Scientist: The target is the KorA protein from Burkholderiaceae: MQNRTVPMGIALSDVDDAFATGKASNVTIEGHGPKSWRVTFTVPDPRTGEPQLFTVLTQRGKIREWADPRNLLEWLADRYAVSEGSFVMLKEGDNRESEEGEP

The starting nanobody, numbered sequentially along its chain, is: QVQLVESGGGLVQAGGSLRLSCAASGISISFVTLAWYRQDPGKQRALVARIASNGNTYYDDSVKGRFTISRDNAKNTVHLQMNSLKPEDTAVYYCNARDYEVEKEYWGQGTQVTVSS

This is the structural model for those sequences.
Amino acid sequence: MQNRTVPMGIALSDVDDAFATGKASNVTIEGHGPKSWRVTFTVPDPRTGEPQLFTVLTQRGKIREWADPRNLLEWLADRYAVSEGSFVMLKEGDNRESEEGEP
Amino acid sequence: QVQLVESGGGLVQAGGSLRLSCAASGISISFVTLAWYRQDPGKQRALVARIASNGNTYYDDSVKGRFTISRDNAKNTVHLQMNSLKPEDTAVYYCNARDYEVEKEYWGQGTQVTVSS
């Protein structure tokens, strides 16, 4: 994961829309440390069809993180009925330039 | 402190209906997923129905078409309308709230539902 694409942060309402319309896919839970987990997913660009990578923001505009990945998985299942996805654990420093918010 | 208080349980004949209510206090339900679970003696609690804060719902297959979960944000309550009740619906029903923002889960004390044949 040395050269990963930086996700764009979007508001929860936009995440809800992406899942409600069936456009969200490639759900990944992304570890930034053992107690720092995020979710990413893709939505096709409406003009090109190319997957665009997103993550969810808090109401204060920071990247939403979970300390316990069990809670993140349960949230995805409860809110969006997500039944499959991937995980990655990023190495120290891999994602520092790509973060839009603070933990 | 956060409290969940169930009501509406009781004894009902097969084919009848009950409406369970759960009043939440000490918490805003803005980011809360609300659910009803049941517990049979000697078994783990099992999910019956769930409603996320965005309105998305889930039902166990055994209750689809008979039970309806709903939430009332103004009254800070969640409900389970239980129709066409069967003896196998007999259980203690628990209200559950999951706040994914602060990563906490809350449970009510439970309410007994008994369906006689």

Colleague: All structures and binding outcomes here are computed predictions, not measurements.

Scientist: What does Tyr100Gly do, in the binder's CDR3 loop?

Colleague: The starting design has no reliable pose, so Tyr100's contacts are unknown. The candidate underperforms it in silico and cannot be placed confidently either. The start remains the reference, our best design so far.

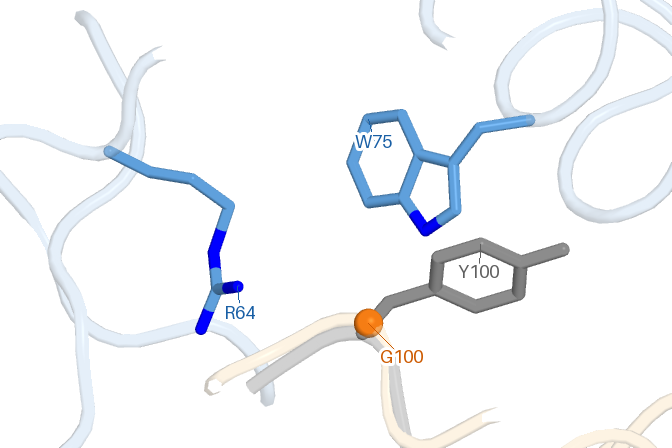
Tyr100Gly near target Arg64 and Trp75, with the old binder overlaid on the new pose, the old side chain gray, the new orange and target residues blue. Throughout, dashed lines are the polar contacts of just the one model drawn; the text counts only contacts that most of the models share.

Scientist: And Ser53Glu, in CDR2?

Colleague: Ser53 has no known partner. Predicted affinity falls, with no dependable pose to explain why.

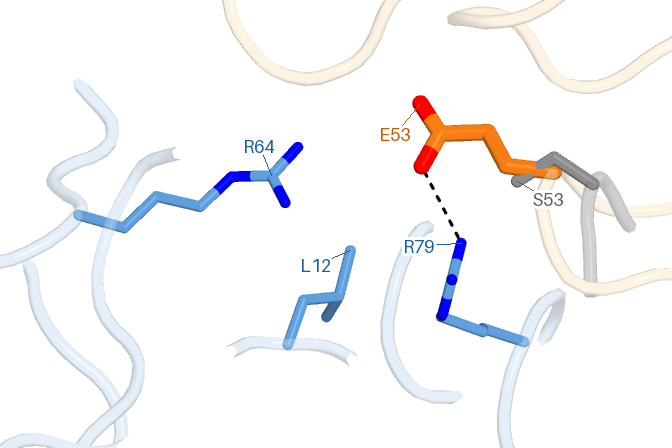
Ser53Glu with target Leu12, Arg64 and Arg79.

Scientist: What about Tyr100Asp?

Colleague: Trading the unplaced ring for a short acid is expected to hurt. The docking stays uncertain.

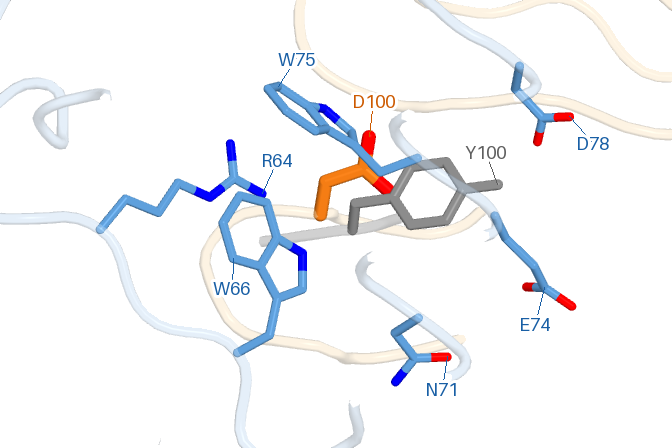
Tyr100Asp with target Trp66, Asn71, Glu74 and Trp75.

Scientist: How does Phe31Trp fare, in CDR1?

Colleague: Phe31's contacts are also unresolved. The larger ring leaves predicted binding about the same, and the reference stays.

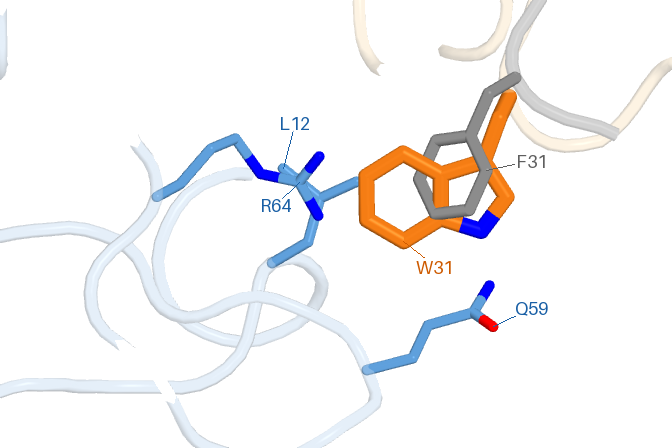
Phe31Trp with target Leu12, Gln59 and Arg64.

Scientist: And Asn54Trp, in CDR2?

Colleague: Asn54 has no assignable contacts. The mutation is predicted to weaken binding, again without a trustworthy pose.

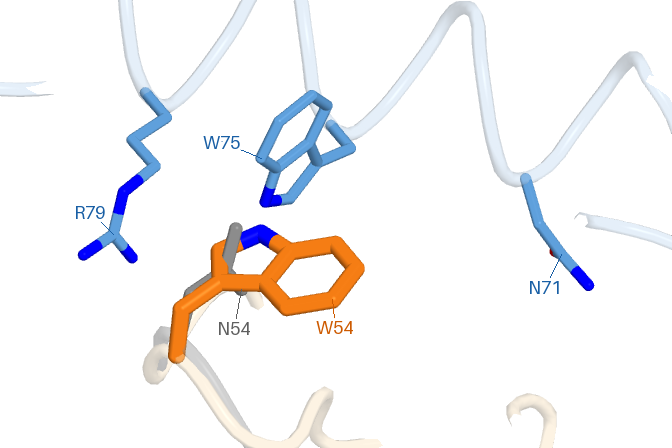
Asn54Trp near target Asn71, Trp75 and Arg79, with the old binder overlaid on the new pose.

Scientist: What of Thr33Ile, in CDR1?

Colleague: What Thr33 touches is unclear. The candidate underperforms in silico. It loses a hydroxyl, but the geometry is too uncertain to blame that.

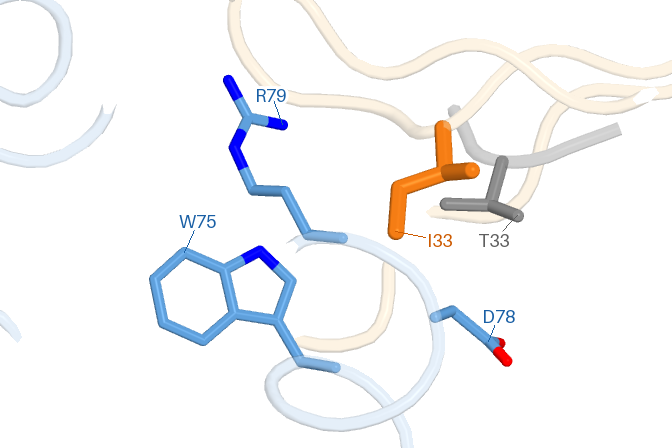
Thr33Ile with target Trp75, Asp78 and Arg79.

Scientist: And Tyr100Phe?

Colleague: This removes only the hydroxyl from the unplaced tyrosine. Predicted affinity rises, making this the reference. A confident pose appears, with Phe100 against target Asn71, Glu74 and Trp75, and its backbone hydrogen-bonded to target Trp66. Since glycine and aspartate fare worse than tyrosine, this helix face probably prefers a nonpolar ring.

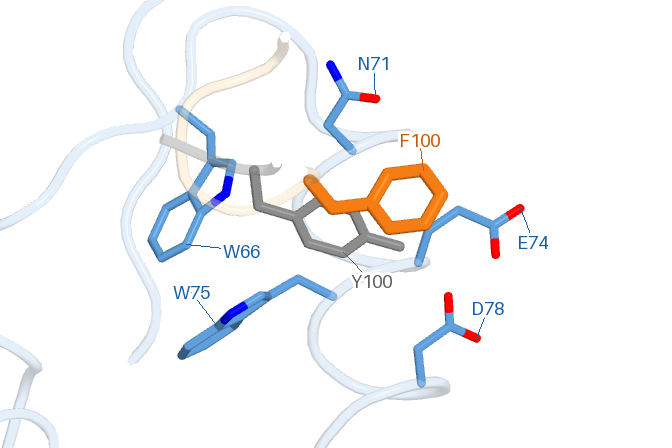
Tyr100Phe with target Trp66, Asn71, Glu74 and Trp75.

Scientist: What happens with Phe31Tyr + Arg98Leu + Glu101Trp?

Colleague: Phe31 rests on target Arg79. In CDR3, Arg98 grazes target Asn71, while Glu101 lies against target Trp75 and forms a salt bridge with target Arg64. The combination is predicted to destabilize the complex greatly and is dropped. The pose becomes unreliable, and no single mutation can be blamed.

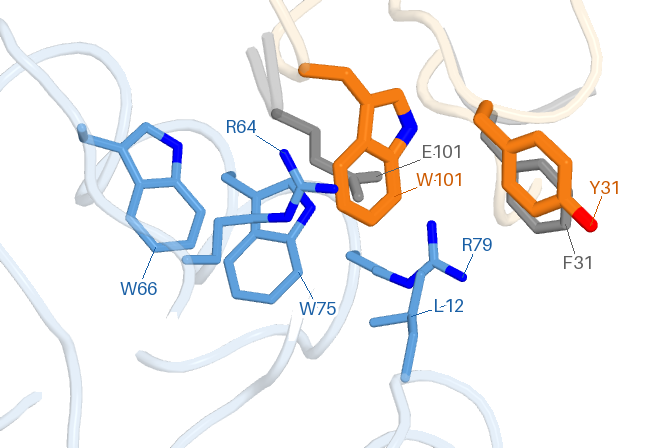
Glu101Trp + Phe31Tyr overlaid on the earlier pose, near target Arg64, Trp75 and Arg79.

Scientist: And Phe31Gly + Glu101Phe + Lys104Glu?

Colleague: Phe31 and Glu101 start with those same contacts, and Lys104 in CDR3 has no lasting one. This candidate far outperforms the reference in silico and replaces it. Phe101 nestles against target Leu12, Val56, Arg64, Trp66 and Trp75, its backbone hydrogen-bonding to that arginine. Gly31 only brushes target Arg79, and Glu104 has no steady partner. Elsewhere, binder Asn54 gains a backbone-to-backbone hydrogen bond with target Asp78, and binder Glu103 a salt bridge with target Arg64. Covering a largely hydrophobic patch while another acid takes over the arginine plausibly helps, though this candidate alone cannot apportion credit.

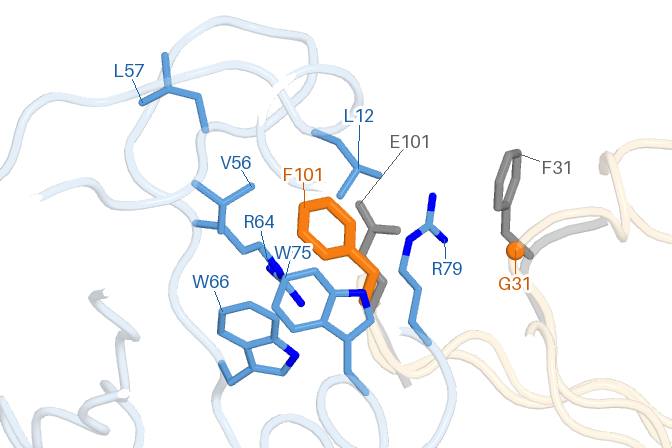
Glu101Phe + Phe31Gly with target Leu12, Val56, Arg64, Trp66, Trp75 and Arg79.

Scientist: What does Leu34Met do, in CDR1?

Colleague: Leu34 makes no persistent contact with the target. The mutation is expected to hurt, so leucine stays. Methionine makes none either, leaving the result unexplained.

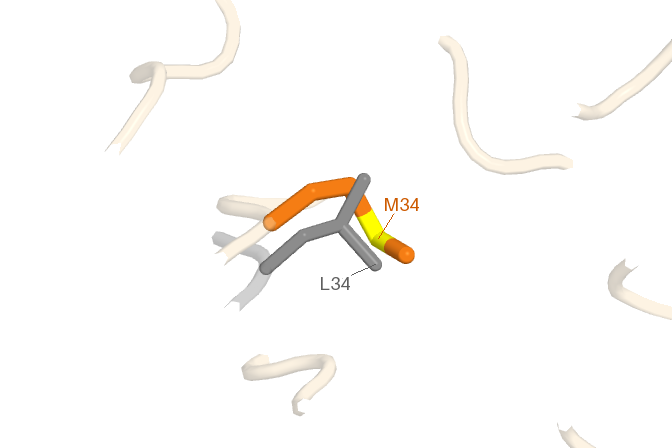
Leu34Met, with no target residue close enough to draw.

Scientist: How about Thr33Val + Ser53Asp + Glu103Asp?

Colleague: Thr33 and Ser53 both hydrogen-bond to target Asp78. Besides its salt bridge, Glu103 hydrogen-bonds to target Asn71 and the backbone of target Ala67 and Asp68. Predicted affinity falls sharply, and no reliable pose remains. Valine lacks the hydroxyl, Asp53 would face another acid, and Asp103 may be too short for its partners. Any of these could contribute.

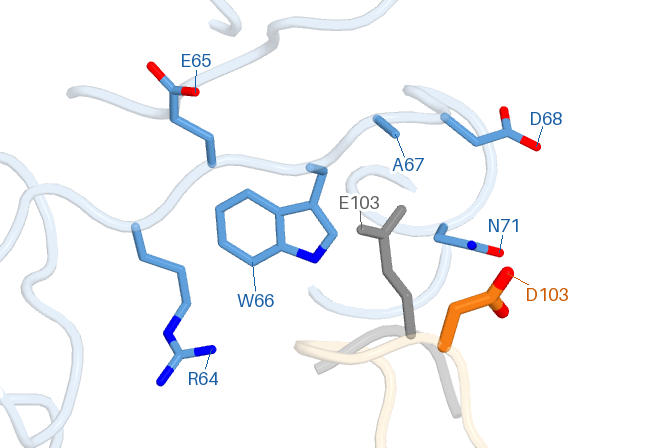
Glu103Asp with target Arg64, Ala67, Asp68 and Asn71.

Scientist: And Phe101Arg?

Colleague: Phe101 covers the patch around target Leu12, Val56 and Trp75. Arginine is predicted to weaken binding severely, and the placement becomes uncertain. A positive charge probably sits badly among nonpolar groups and beside target Arg64.

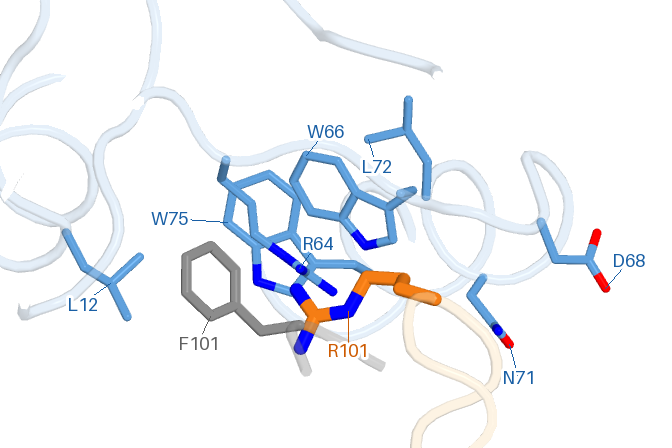
Phe101Arg overlaid on the earlier pose, near target Leu12, Arg64, Trp66 and Trp75.

Scientist: What about Thr33Ser?

Colleague: Thr33 presses against target Asp78 as well as hydrogen-bonding to it. Serine is predicted to stabilize the complex and joins the reference. It keeps the hydrogen bond without the packing, suggesting that the hydroxyl is useful and threonine's methyl is a hindrance. That fits the poorer candidates carrying isoleucine or valine here.

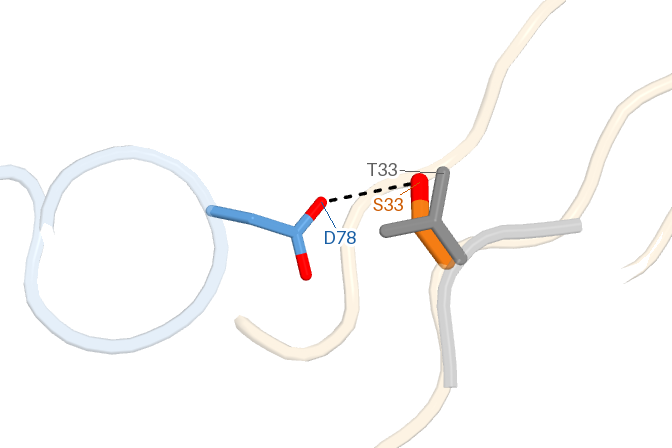
Thr33Ser with target Asp78.

Scientist: And Phe101Glu?

Colleague: This swaps the ring on the hydrophobic patch back to the original acid. The candidate underperforms badly in silico. Glu101 forms a salt bridge with target Arg64 but leaves the rest of the patch, and binder Glu103 loses its own bridge to that arginine. The reversal isolates Phe101 as important, and suggests that a charge pair cannot replace its packing.

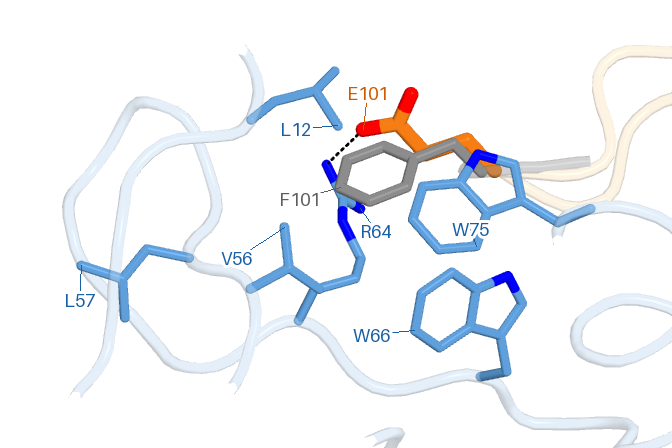
Phe101Glu with target Leu12, Val56, Arg64, Trp66 and Trp75.

Scientist: How does Arg98Ile fare?

Colleague: Arg98 just skims target Asn71. Predicted affinity is essentially unchanged, and the reference keeps arginine. Isoleucine finds no steady partner, so this position seems peripheral.

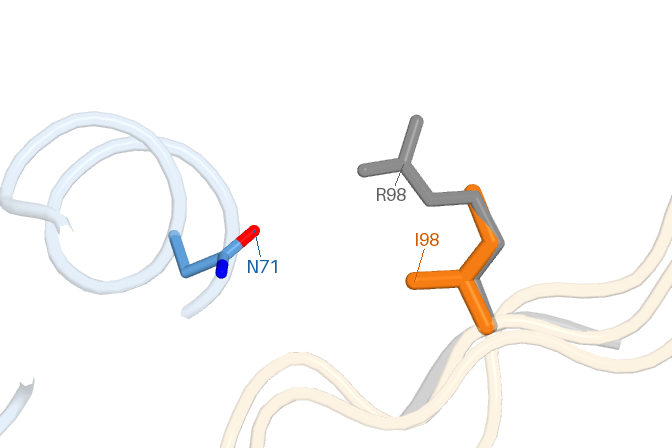
Arg98Ile with target Asn71.

Scientist: What does Phe100Gln do?

Colleague: Phe100 lies along target Asn71, Glu74, Trp75 and Asp78. The mutation is expected to hurt greatly. Glutamine keeps the backbone bond to target Trp66 and much of the packing, and adds a hydrogen bond to target Glu74. Binder Arg98 pairs with that glutamate too, but approaches the like charge of target Arg70. Meanwhile, binder Ser33 and Ser53 lose hydrogen bonds to target Asp78. The ring may therefore help seat the neighboring loops, which the new polar contacts apparently cannot make up for.

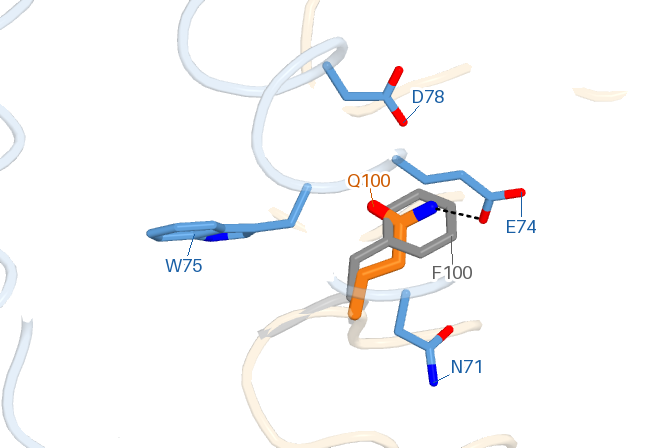
Phe100Gln with target Asn71, Glu74, Trp75 and Asp78.

Scientist: And Phe100Arg?

Colleague: It replaces the same ring on the same helix face. Predicted affinity falls steeply, leaving no dependable pose. Although target Glu74 and Asp78 are acidic, the site seems to need a flat nonpolar surface more than an opposite charge.

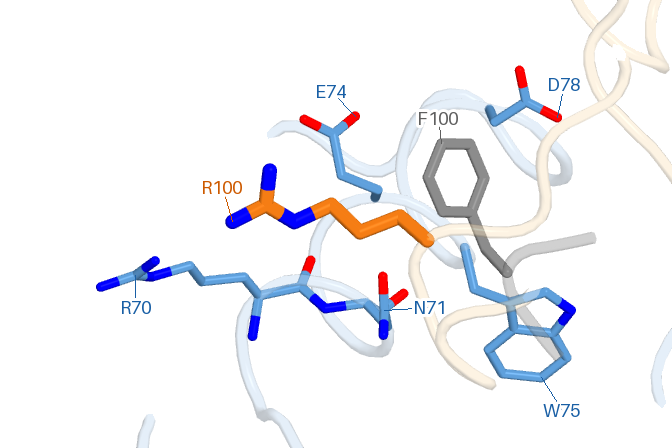
Phe100Arg overlaid on the earlier pose, near target Arg70, Glu74, Trp75 and Asp78.

Scientist: Which design is best overall?

Colleague: The one with Phe31Gly + Thr33Ser + Tyr100Phe + Glu101Phe + Lys104Glu, which far outperforms the start in silico: QVQLVESGGGLVQAGGSLRLSCAASGISISGVSLAWYRQDPGKQRALVARIASNGNTYYDDSVKGRFTISRDNAKNTVHLQMNSLKPEDTAVYYCNARDFFVEEEYWGQGTQVTVSS

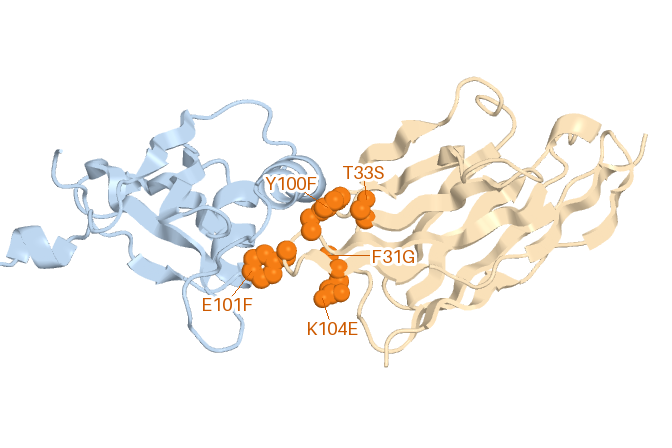
The whole final complex, with the target pale blue, the binder pale orange and side chains that differ from the start as orange spheres.

Scientist: What does this target want from a binder?

Colleague: The predictions favor two phenylalanines in CDR3: Phe100 on the target helix around Trp75, and Phe101 on the patch formed by target Leu12, Val56, Trp66 and Trp75. Beside them, the long acid Glu103 reaches target Arg64 and the nearby loop backbone. Small polar residues, binder Ser33, Ser53 and Asn54, surround target Asp78 with side-chain and backbone hydrogen bonds. The case for Glu103, Ser53 and Asn54 rests mainly on modelled contacts, since none is mutated alone in that pose.

The predictions disfavor charged or polar replacements for either ring, and probably extra bulk or negative charge beside target Asp78. A new salt bridge or hydrogen bond is not expected to pay if it costs the aromatic packing.